# Fitting a minibinder to a helical face of ribonuclease VapC

The surface covered in this example is a mostly helical face of ribonuclease VapC from Chloroflexales. Leucine, alanine and phenylalanine side chains lie there among threonines, glutamines and charged residues, so a partner meets both greasy and polar ground. The binder is a 94-residue miniprotein.

Target sequence, possibly one domain of the protein: MRIYLDTCTLHRPLDDRTQLRIALEADAVLTLLTLCAQGTLTLVVSAVNAFETARNPRPQRALFVQAIMARAAEYIPLTDEIEARAQELERAGVKAIDALHWATAEAAGVDRFCTCDDRFYRKMKAVPGVTLKAVTPLELIQEVVPC

Starting binder sequence: NEESEEEEDEEDEEEFMDLFLYLIQNADDISDEEKSEALERLASLAHSPENMNFFIAIVFFFFPNSEEAKELVRKYSPDSKSLVSVIVLEIVEQ

Folding the sequences together gives this model.
């Protein structure tokens, strides 16, 4: 199974865990990344992840995501086709950076788009004709953990 | 001394983060003895569940083939109820 995480989801483990939901999401993301390192899942990262990470003002988050990206199985470059698809999504009300993530994951043909962003998750569920499956980290864990 | 304990905790958190960054930057370049010492120090500084989860993630994401590192997870998190600890230990025991 090939999975794509947007950048805020990749660094969720470093977020403030005082809220229960954030703590649960952080644990789920850590588990997903562990499964990727062991070869159970295939992590796909992108130029969009790299762009955001290069501009992250928090050096611990940037280094964490850079280290993940260096060990990821696949890296997807930004193409004209991805940009054009992202512009379509932006016209439909999706934020530009989220549209770039989604268009990249579509172009890569990943099995799951994994995000902690509730607004983005709901928007992508509502877009007609979309075949790529959006999941939360907790939903994805339920799909991939035996039992 | 309440202030002294708070300063030690802040120093331990700072050392944890510095050592975490050192390990992810240098994992492929340090000896097995240096890895084991650094990982054990990192585990000893993990005073919060969040930092314990980072320690576990480092072991399984950056050192997936190290039985020594996995033994340190068992040593420092034997009774953990976190989702990560439970799932990771089940995977290791398979």
């Amino acid at each position: 199974m090939r999975i794509y995480l947007d950048t805020c989801t990749l660094h969720r483990p470093l977020d403030d865990r005082t809220q229960l939901r954030i703590a649960l999401e952080a644990d789920a993301v850590l588990t997903l990344l562990t499964l990727c390192a062991q070869g159970t899942l295939t992590l796909v990262v992108s130029a969009v992840n790299a762009f955001e990470t290069a501009r992250n003002p928090r050096p611990q988050r940037a280094l964490f995501v850079q280290a993940i990206m260096a060990r990821a199985a696949e890296y997807i470059p930004l193409t004209d086709e991805i940009e054009a698809r992202a512009q379509e999504l932006e016209r439909a009300g999706v934020k530009a950076i989220d549209a770039l993530h989604w268009a990249t994951a579509e172009a890569a043909g990943v099995d799951r788009f994994c995000t902690c962003d509730d607004r983005f998750y709901r928007k992508m569920k509502a877009v007609p004709g979309v075949t790529l499956k959006a999941v939360t980290p907790l939903e994805l864990i339920q799909e991939v953990v035996p039992c | 001394n309440e202030e002294s304990e708070e300063e030690e905790d802040e120093e331990d958190e700072e050392e944890f983060m510095d050592l975490f960054l050192y390990l992810i930057q240098n994992a492929d370049d340090i000896s097995d003895e240096e890895k084991s010492e650094a990982l054990e120090r990192l585990a000893s500084l993990a005073h919060s569940p969040e930092n314990m989860n980072f320690f576990i993630a480092i072991v399984f994401f950056f050192f997936p083939n190290s039985e020594e590192a996995k033994e340190l997870v068992r040593k420092y998190s034997p009774d953990s109820k976190s989702l990560v600890s439970v799932i990771v230990l089940e995977i290791v025991e398979q």

Every structure here is computed, and every gain, loss or neutral effect is an estimate, not a measurement. Each mutant is made from the best design so far, called the parent sequence, and is compared with it. Replacements are always in the binder. At the outset, the binder has no reliably predicted position on the target.

## The binder's third helix and the loop after it

The first mutant changes phenylalanine 61 to leucine, in helix 3, and is predicted to be harmless. Leucine keeps the position hydrophobic while giving up the aromatic ring. Neither version docks convincingly, so the tie says little about which side chain fits better, and the parent sequence stays.

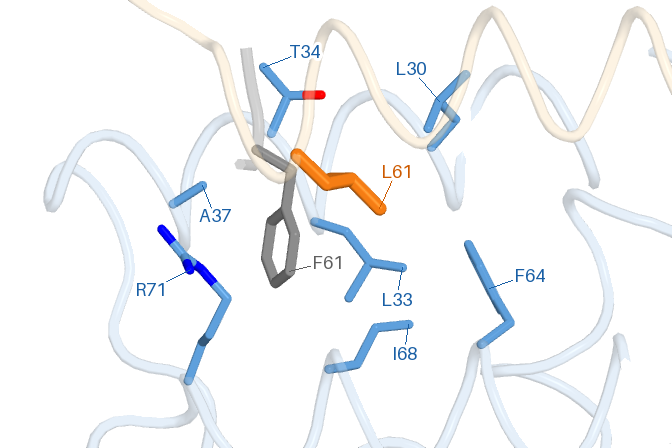
Phenylalanine 61 to leucine near the target's Leu33, Ala37, Ile68 and Arg71, with the old side chain gray, the new one orange and target residues blue. These views use one predicted model apiece and draw its polar contacts as dashes; only those that persist from model to model count as bonds in the text.

Changing asparagine 53 to arginine, in the same helix, ranks worse. A compact neutral amide becomes a long, positively charged side chain. The binder's placement remains uncertain, so no particular contact can be blamed.

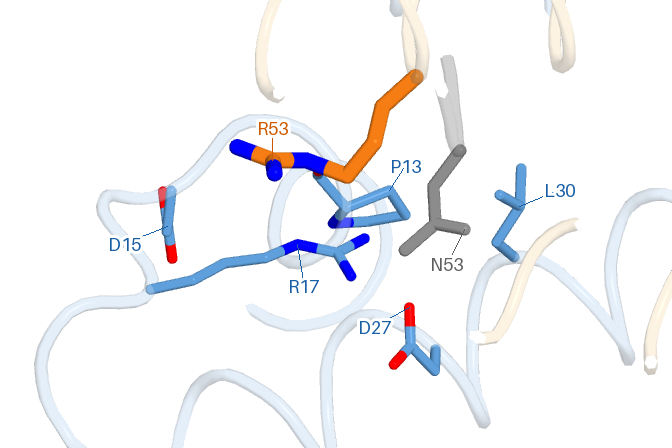
Asparagine 53 to arginine, with the target's Arg17, Asp27 and Leu30.

Proline 64 to methionine, in the loop after helix 3, is predicted to be harmful. Proline restricts the backbone and methionine frees it, but neither version has dependable contacts to explain the result.

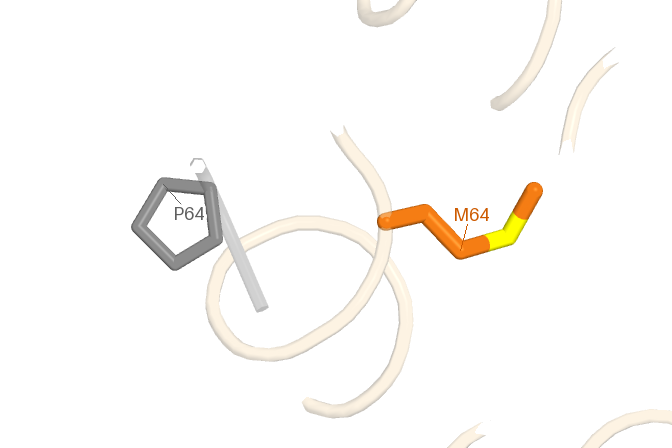
Proline 64 to methionine, with the old binder laid onto the new pose and no target residue near enough to draw.

With phenylalanine 60 to glutamate, the modelled interface deteriorates. An acid in this hydrophobic stretch of helix 3 could be costly to bury, though that is only an inference while the docking is unresolved.

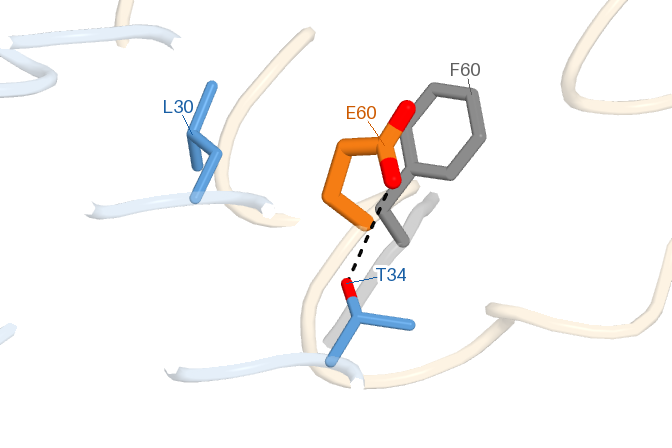
Phenylalanine 60 to glutamate beside the target's Leu30 and Thr34, with the old binder laid onto the new pose.

Phenylalanine 62 to threonine also ranks worse. Threonine offers much less nonpolar surface and is less favorable in a helix. Either property might matter, but again there is no trustworthy complex to inspect.

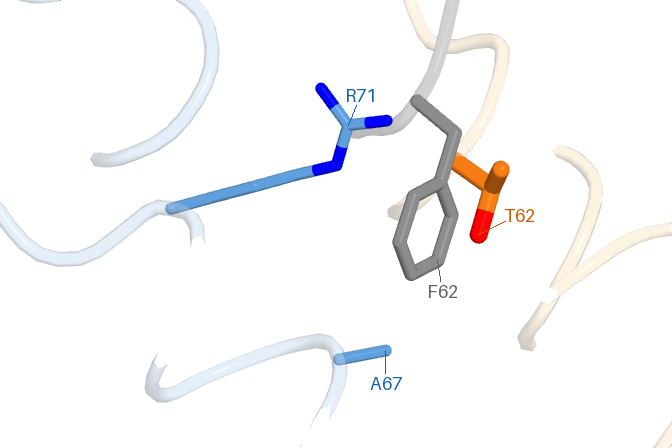
Phenylalanine 62 to threonine, with the target's Ala67 and Arg71.

Proline 64 to tryptophan leaves the ranking essentially unchanged. The large ring does find a place against the target's Thr34, Ala37 and Gln38, where the proline had no defined partner. Gaining contacts is not enough to make a better design, and the starting binder remains the parent sequence.

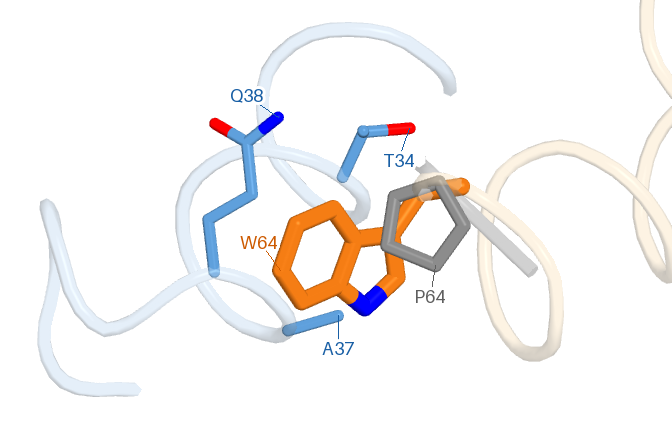
Proline 64 to tryptophan beside the target's Thr34, Ala37 and Gln38, with the old binder laid onto the new pose.

## Across binder helices 1, 3 and 5

A triple mutant combines phenylalanine 20 to arginine, asparagine 53 to arginine and phenylalanine 54 to leucine, and is predicted to be harmful. It removes aromatic rings from helices 1 and 3 and adds positive charge, without settling on the target. Arg53 was already unfavorable alone, so the effects of the other replacements remain unknown.

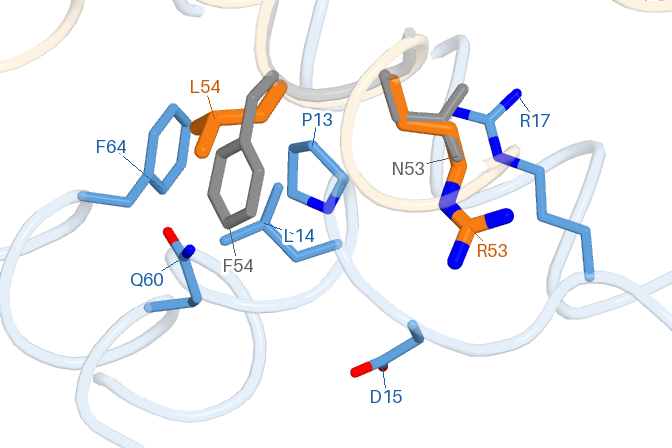
Asparagine 53 to arginine and phenylalanine 54 to leucine near the target's Pro13, Leu14, Arg17 and Phe64, with the old binder laid onto the new pose.

Valine 84 to alanine, in helix 5, makes no appreciable difference to the ranking. The remaining methyl group only grazes the target's Leu24 and Asp27, probably too little contact to anchor a binder. Valine is retained.

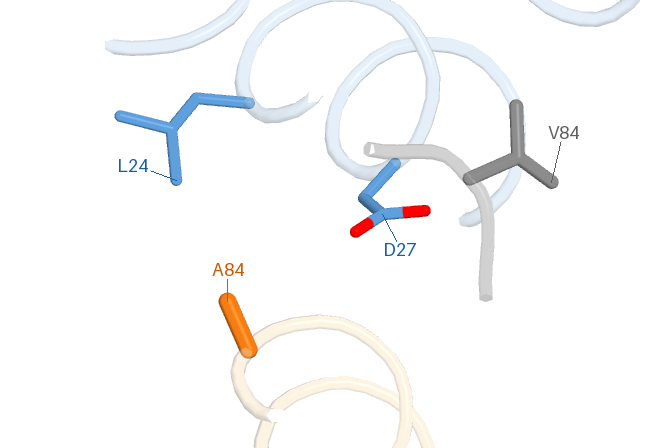
Valine 84 to alanine near the target's Leu24 and Asp27, with the old binder laid onto the new pose.

Leucine 21 to aspartate, in helix 1, is predicted to be neutral and is not kept. Exchanging a greasy side chain for an acid is a drastic step, but with both versions poorly placed, this is weak evidence that the position tolerates charge.

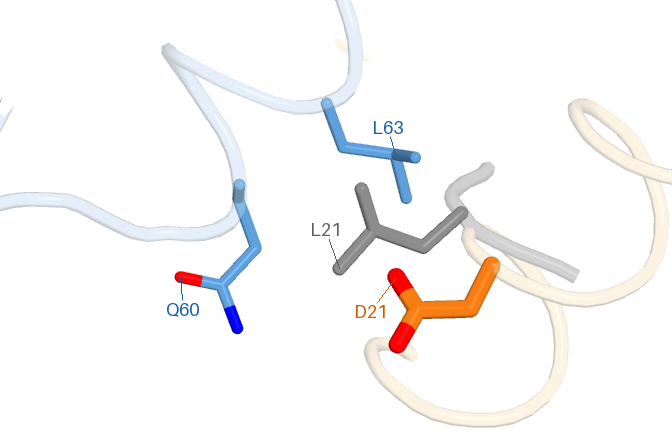
Leucine 21 to aspartate, with the target's Gln60 and Leu63.

The next mutant carries serine 48 to aspartate, glutamate 50 to phenylalanine and valine 88 to leucine, and the modelled interface improves greatly. The binder now takes a defined position. Its Phe50, in helix 3, lies against the target's Pro13, Arg17, Ala26, Asp27 and Leu30. Its Leu88, in helix 5, rests on the target's Thr31 and Thr34, while its Asp48, in a loop, has no lasting partner.

The chemistry at position 50 is instructive. A glutamate there would have to shed water beside nonpolar groups and approach the target's acidic Asp27. A phenyl ring can instead cover those groups and the hydrocarbon part of the arginine. This is a plausible source of the gain, but the replacements are not tested separately. All three enter the parent sequence.

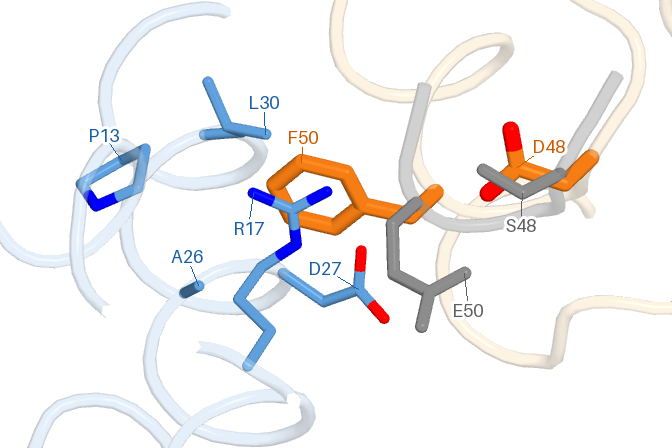
Glutamate 50 to phenylalanine and serine 48 to aspartate, with the target's Pro13, Arg17, Ala26, Asp27 and Leu30 and the old binder laid onto the new pose.

Glutamine 25 to leucine, histidine 47 to tyrosine and valine 84 to threonine together rank far worse. Locally, little changes: binder position 25 still meets the target's Leu63, position 84 still meets Thr31, and loop position 47 still has no steady partner.

The losses lie elsewhere. The binder's Asn53 gives up its hydrogen bond to the backbone of the target's Asp27, and its Phe54 and Phe61 leave the target's Phe64 and Leu43, respectively. New packing on the target's Pro13 and Gln38 apparently does not compensate. The binder seems to have shifted, and the mutant is discarded.

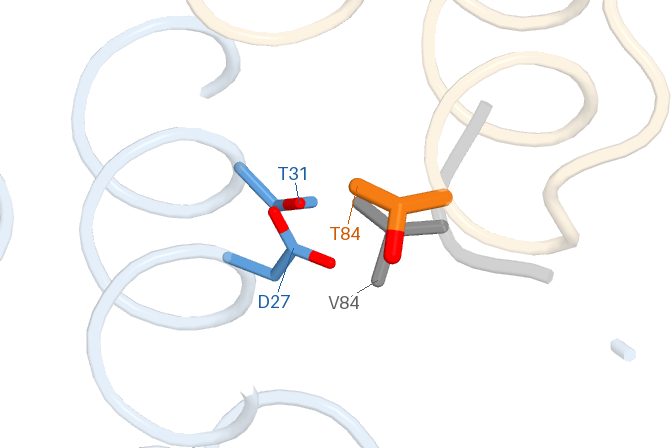
Valine 84 to threonine, with the target's Asp27 and Thr31.

Combining isoleucine 24 to valine, valine 84 to threonine and isoleucine 91 to alanine is predicted to be very harmful. The shorter Val24 keeps the target's Leu63 but loses Ala67. In helix 5, position 84 moves from the target's Thr31 to Asp27, and position 91 from Leu35 to Gln38.

Hydrogen bonds appear to the target's Arg17 and Arg71, yet the binder again loses the Asn53 backbone bond and the packing of Phe61 on the target's Leu43. Trimming hydrophobic side chains may let the helices slip, although no single replacement can be held responsible.

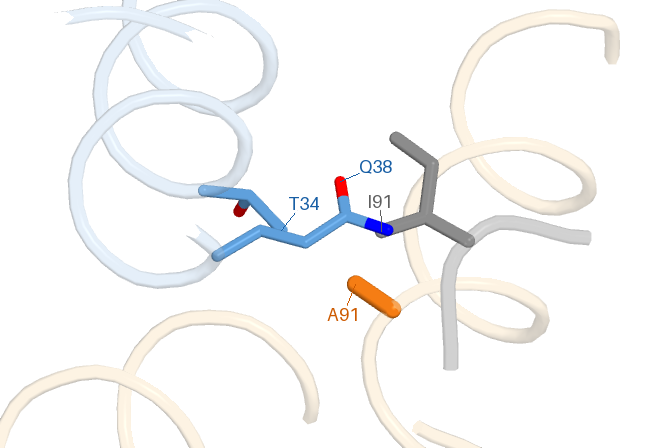
Isoleucine 91 to alanine near the target's Thr34 and Gln38, with the old binder laid onto the new pose.

## Positions around the interface

Glutamate 71 to alanine, in the binder's helix 4, ranks worse. Neither side chain touches the target consistently, and the binder's Phe54 even gains packing on the target's Pro13. The contacts do not account for the decline, and glutamate stays.

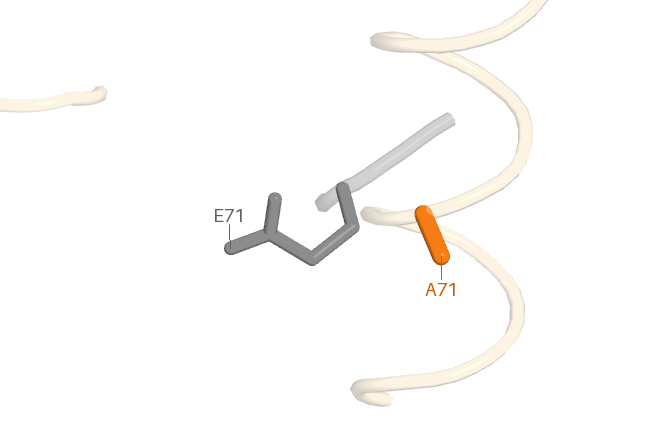
Glutamate 71 to alanine in the binder, with no target residue near enough to draw.

Serine 44 to lysine, in helix 2, is predicted to be helpful. This position also lacks steady target contact before and after, but the binder's Val84 now reaches the target's Thr34, and its Leu88 reaches Gln38. Lysine favors helices more than serine does and adds positive charge to a very acidic binder, so the benefit may be indirect. Lys44 joins the parent sequence.

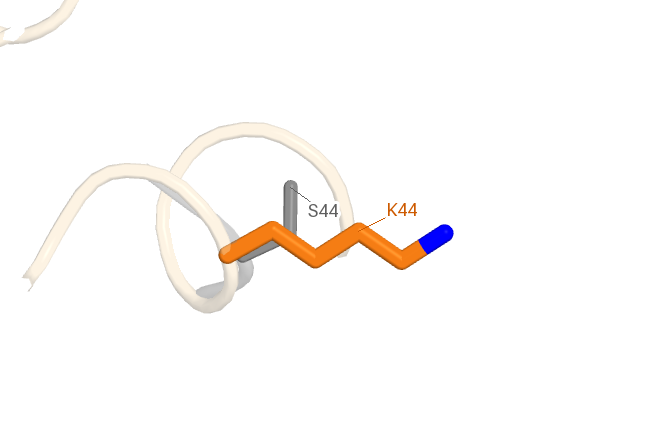
Serine 44 to lysine, with no target residue near enough to draw.

With asparagine 51 to leucine, in helix 3, the modelled interface improves. The asparagine only brushed the target's Arg17, and the leucine makes no persistent contact. Some packing is even lost, between the binder's Phe50, Val84 and Ile87 and the target's Asp27, Thr34 and Val145, respectively. The contacts therefore do not explain the gain. Leucine's stronger preference for a helix might, by steadying the segment that carries Phe50 and Asn53. Leu51 is carried forward.

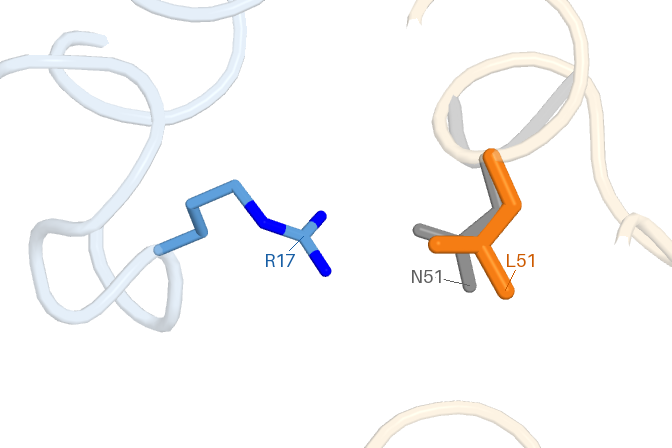
Asparagine 51 to leucine, with the target's Arg17.

## Side chains facing the target's helices

Isoleucine 24 to valine, valine 84 to threonine and isoleucine 87 to threonine are together predicted to be harmless. Val24 keeps the target's Ala67 but loses Leu63. Position 87 lets go of the target's Thr31, which Thr84 now touches lightly. Possibly in compensation, the binder's Asp18 hydrogen-bonds to the target's Gln60, and its Leu21 and Phe50 gain packing on the target's Phe64 and Pro13.

The parent sequence stays. Since Val24 and Thr84 are tolerated here, suspicion for the earlier large declines shifts toward the replacements that accompanied them, including Ala91. The parent has changed in the meantime, however, so the comparison is imperfect.

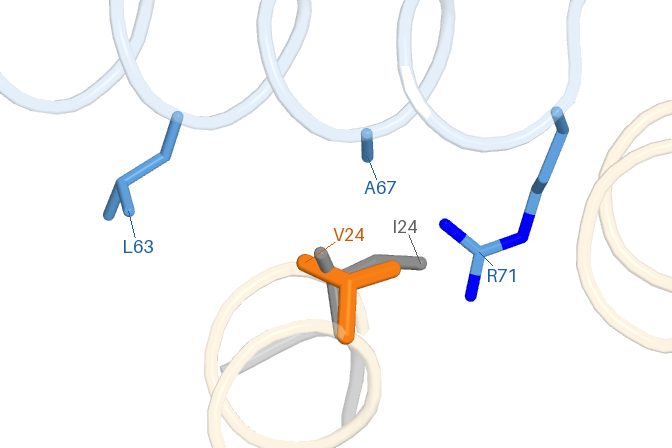
Isoleucine 24 to valine, with the target's Leu63, Ala67 and Arg71.

A mutant with phenylalanine 20 to valine, phenylalanine 60 to isoleucine and leucine 83 to tyrosine ranks far worse. Val20 no longer reaches the target's Phe64, and the bulky Tyr83 sits on the target's Ile141 instead of Thr31. Ile60 packs on the target's Thr34, where the phenylalanine had only skimmed Ala37.

The binder's Asn53 loses its hydrogen bonds to the target's Thr31 and the Asp27 backbone, and its Ile24 leaves the target's Leu63. Gains such as a salt bridge from the binder's Asp48 to the target's Arg17 do not rescue the mutant. Side-chain shape seems to matter as well as hydrophobicity.

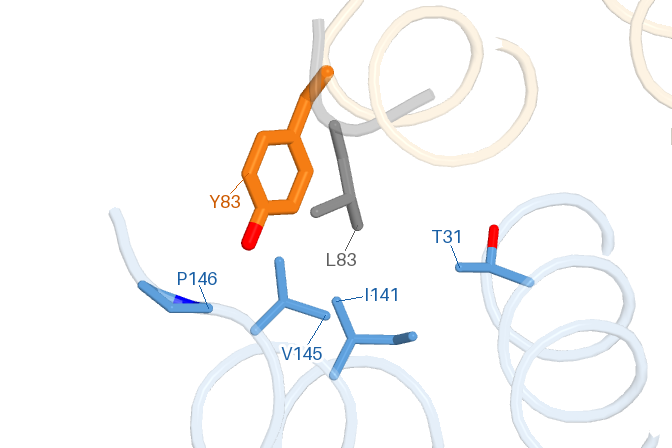
Leucine 83 to tyrosine, with the target's Thr31, Ile141, Val145 and Pro146.

With phenylalanine 20 to isoleucine, asparagine 53 to histidine and phenylalanine 60 to leucine, the modelled interface deteriorates sharply. Ile20, like valine, falls short of the target's Phe64, and Leu60 makes only glancing contact with the target's Thr34 and Ala37. His53 still hydrogen-bonds to the target's Asp27 and packs on Asp27, Leu30 and Thr31, but the bonds to Thr31 and the Asp27 backbone disappear.

The binder's Phe61 also leaves the target's Cys36 and Leu43, and its Ile24 leaves Leu63, despite some new packing along helix 3. An asparagine amide can donate and accept hydrogen bonds in a small space, and the larger ring may not match that geometry. The three effects cannot be separated, and none of the replacements is kept.

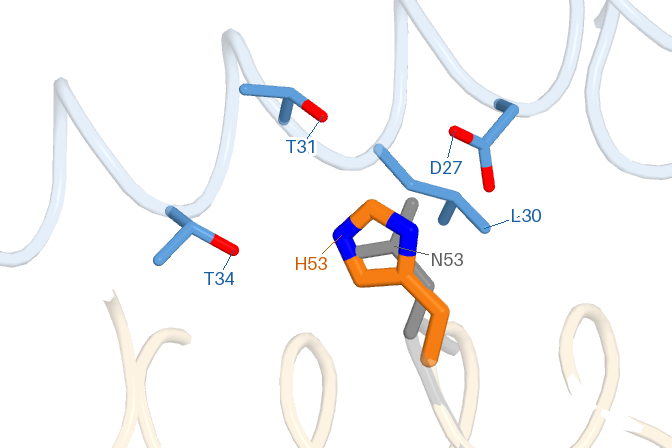
Asparagine 53 to histidine, with the target's Asp27, Leu30, Thr31 and Thr34.

## The assembled interface

The best design overall carries Lys44, Asp48, Phe50, Leu51 and Leu88. It ranks far better than the starting binder, and its interface is predicted with confidence.

Final binder sequence: NEESEEEEDEEDEEEFMDLFLYLIQNADDISDEEKSEALERLAKLAHDPFLMNFFIAIVFFFFPNSEEAKELVRKYSPDSKSLVSVILLEIVEQ

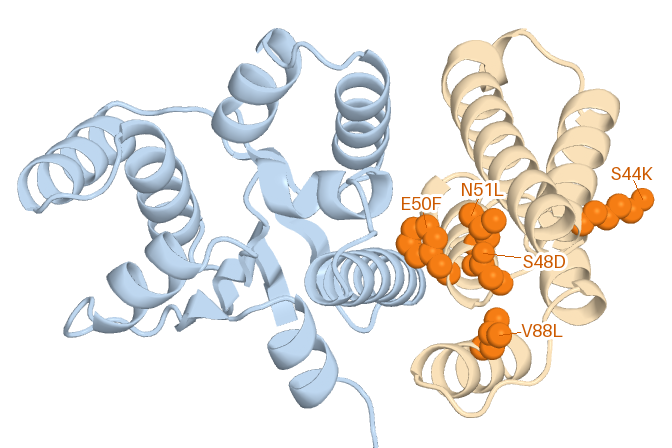
The whole final complex, with the target pale blue, the binder pale orange and the side chains that differ from the start as orange spheres.

## What this surface asks of a binder

The predictions favor a row of aromatic side chains along binder helix 3. Phe50 covers the target's Arg17, Ala26 and Leu30, and Phe54 covers Leu14, Leu30 and Phe64. The binder's Phe61 and Phe62 share the target's Leu33, Ile68 and Arg71, with Phe61 extending to Cys36, Ala37 and Leu43, and the backbone of Phe62 hydrogen-bonding to Arg71.

Within this row, they favor a small amide at position 53. Asn53 hydrogen-bonds to the target's Asp27 and Thr31, and its bond to the Asp27 backbone is missing from every mutant that ranks far worse.

On the flanks, the modelled interface relies mostly on nonpolar packing. In helix 1, Phe20 meets the target's Phe64, while Leu21, Ile24 and Gln25 gather around Leu63, and Glu13 adds a salt bridge to the target's Arg17. In helix 5, Leu83 and Ile87 rest on the target's Thr31, and Ile91 on Gln38. Leu88 is retained, though it is not among the contacts of the final model. Away from direct contact, Lys44, Leu51 and Glu71 are each preferred to the alternative tried.

The predictions disfavor arginine at position 53, glutamate at 60, threonine at 62 and methionine at 64, although these are judged before the binder has a defined position. With less certainty about individual causes, they also argue against shrinking Phe20 or Ile91, enlarging Leu83, or putting histidine at 53. Above all, they favor preserving the aromatic packing and the Asn53 hydrogen bonds over collecting new contacts at the edge.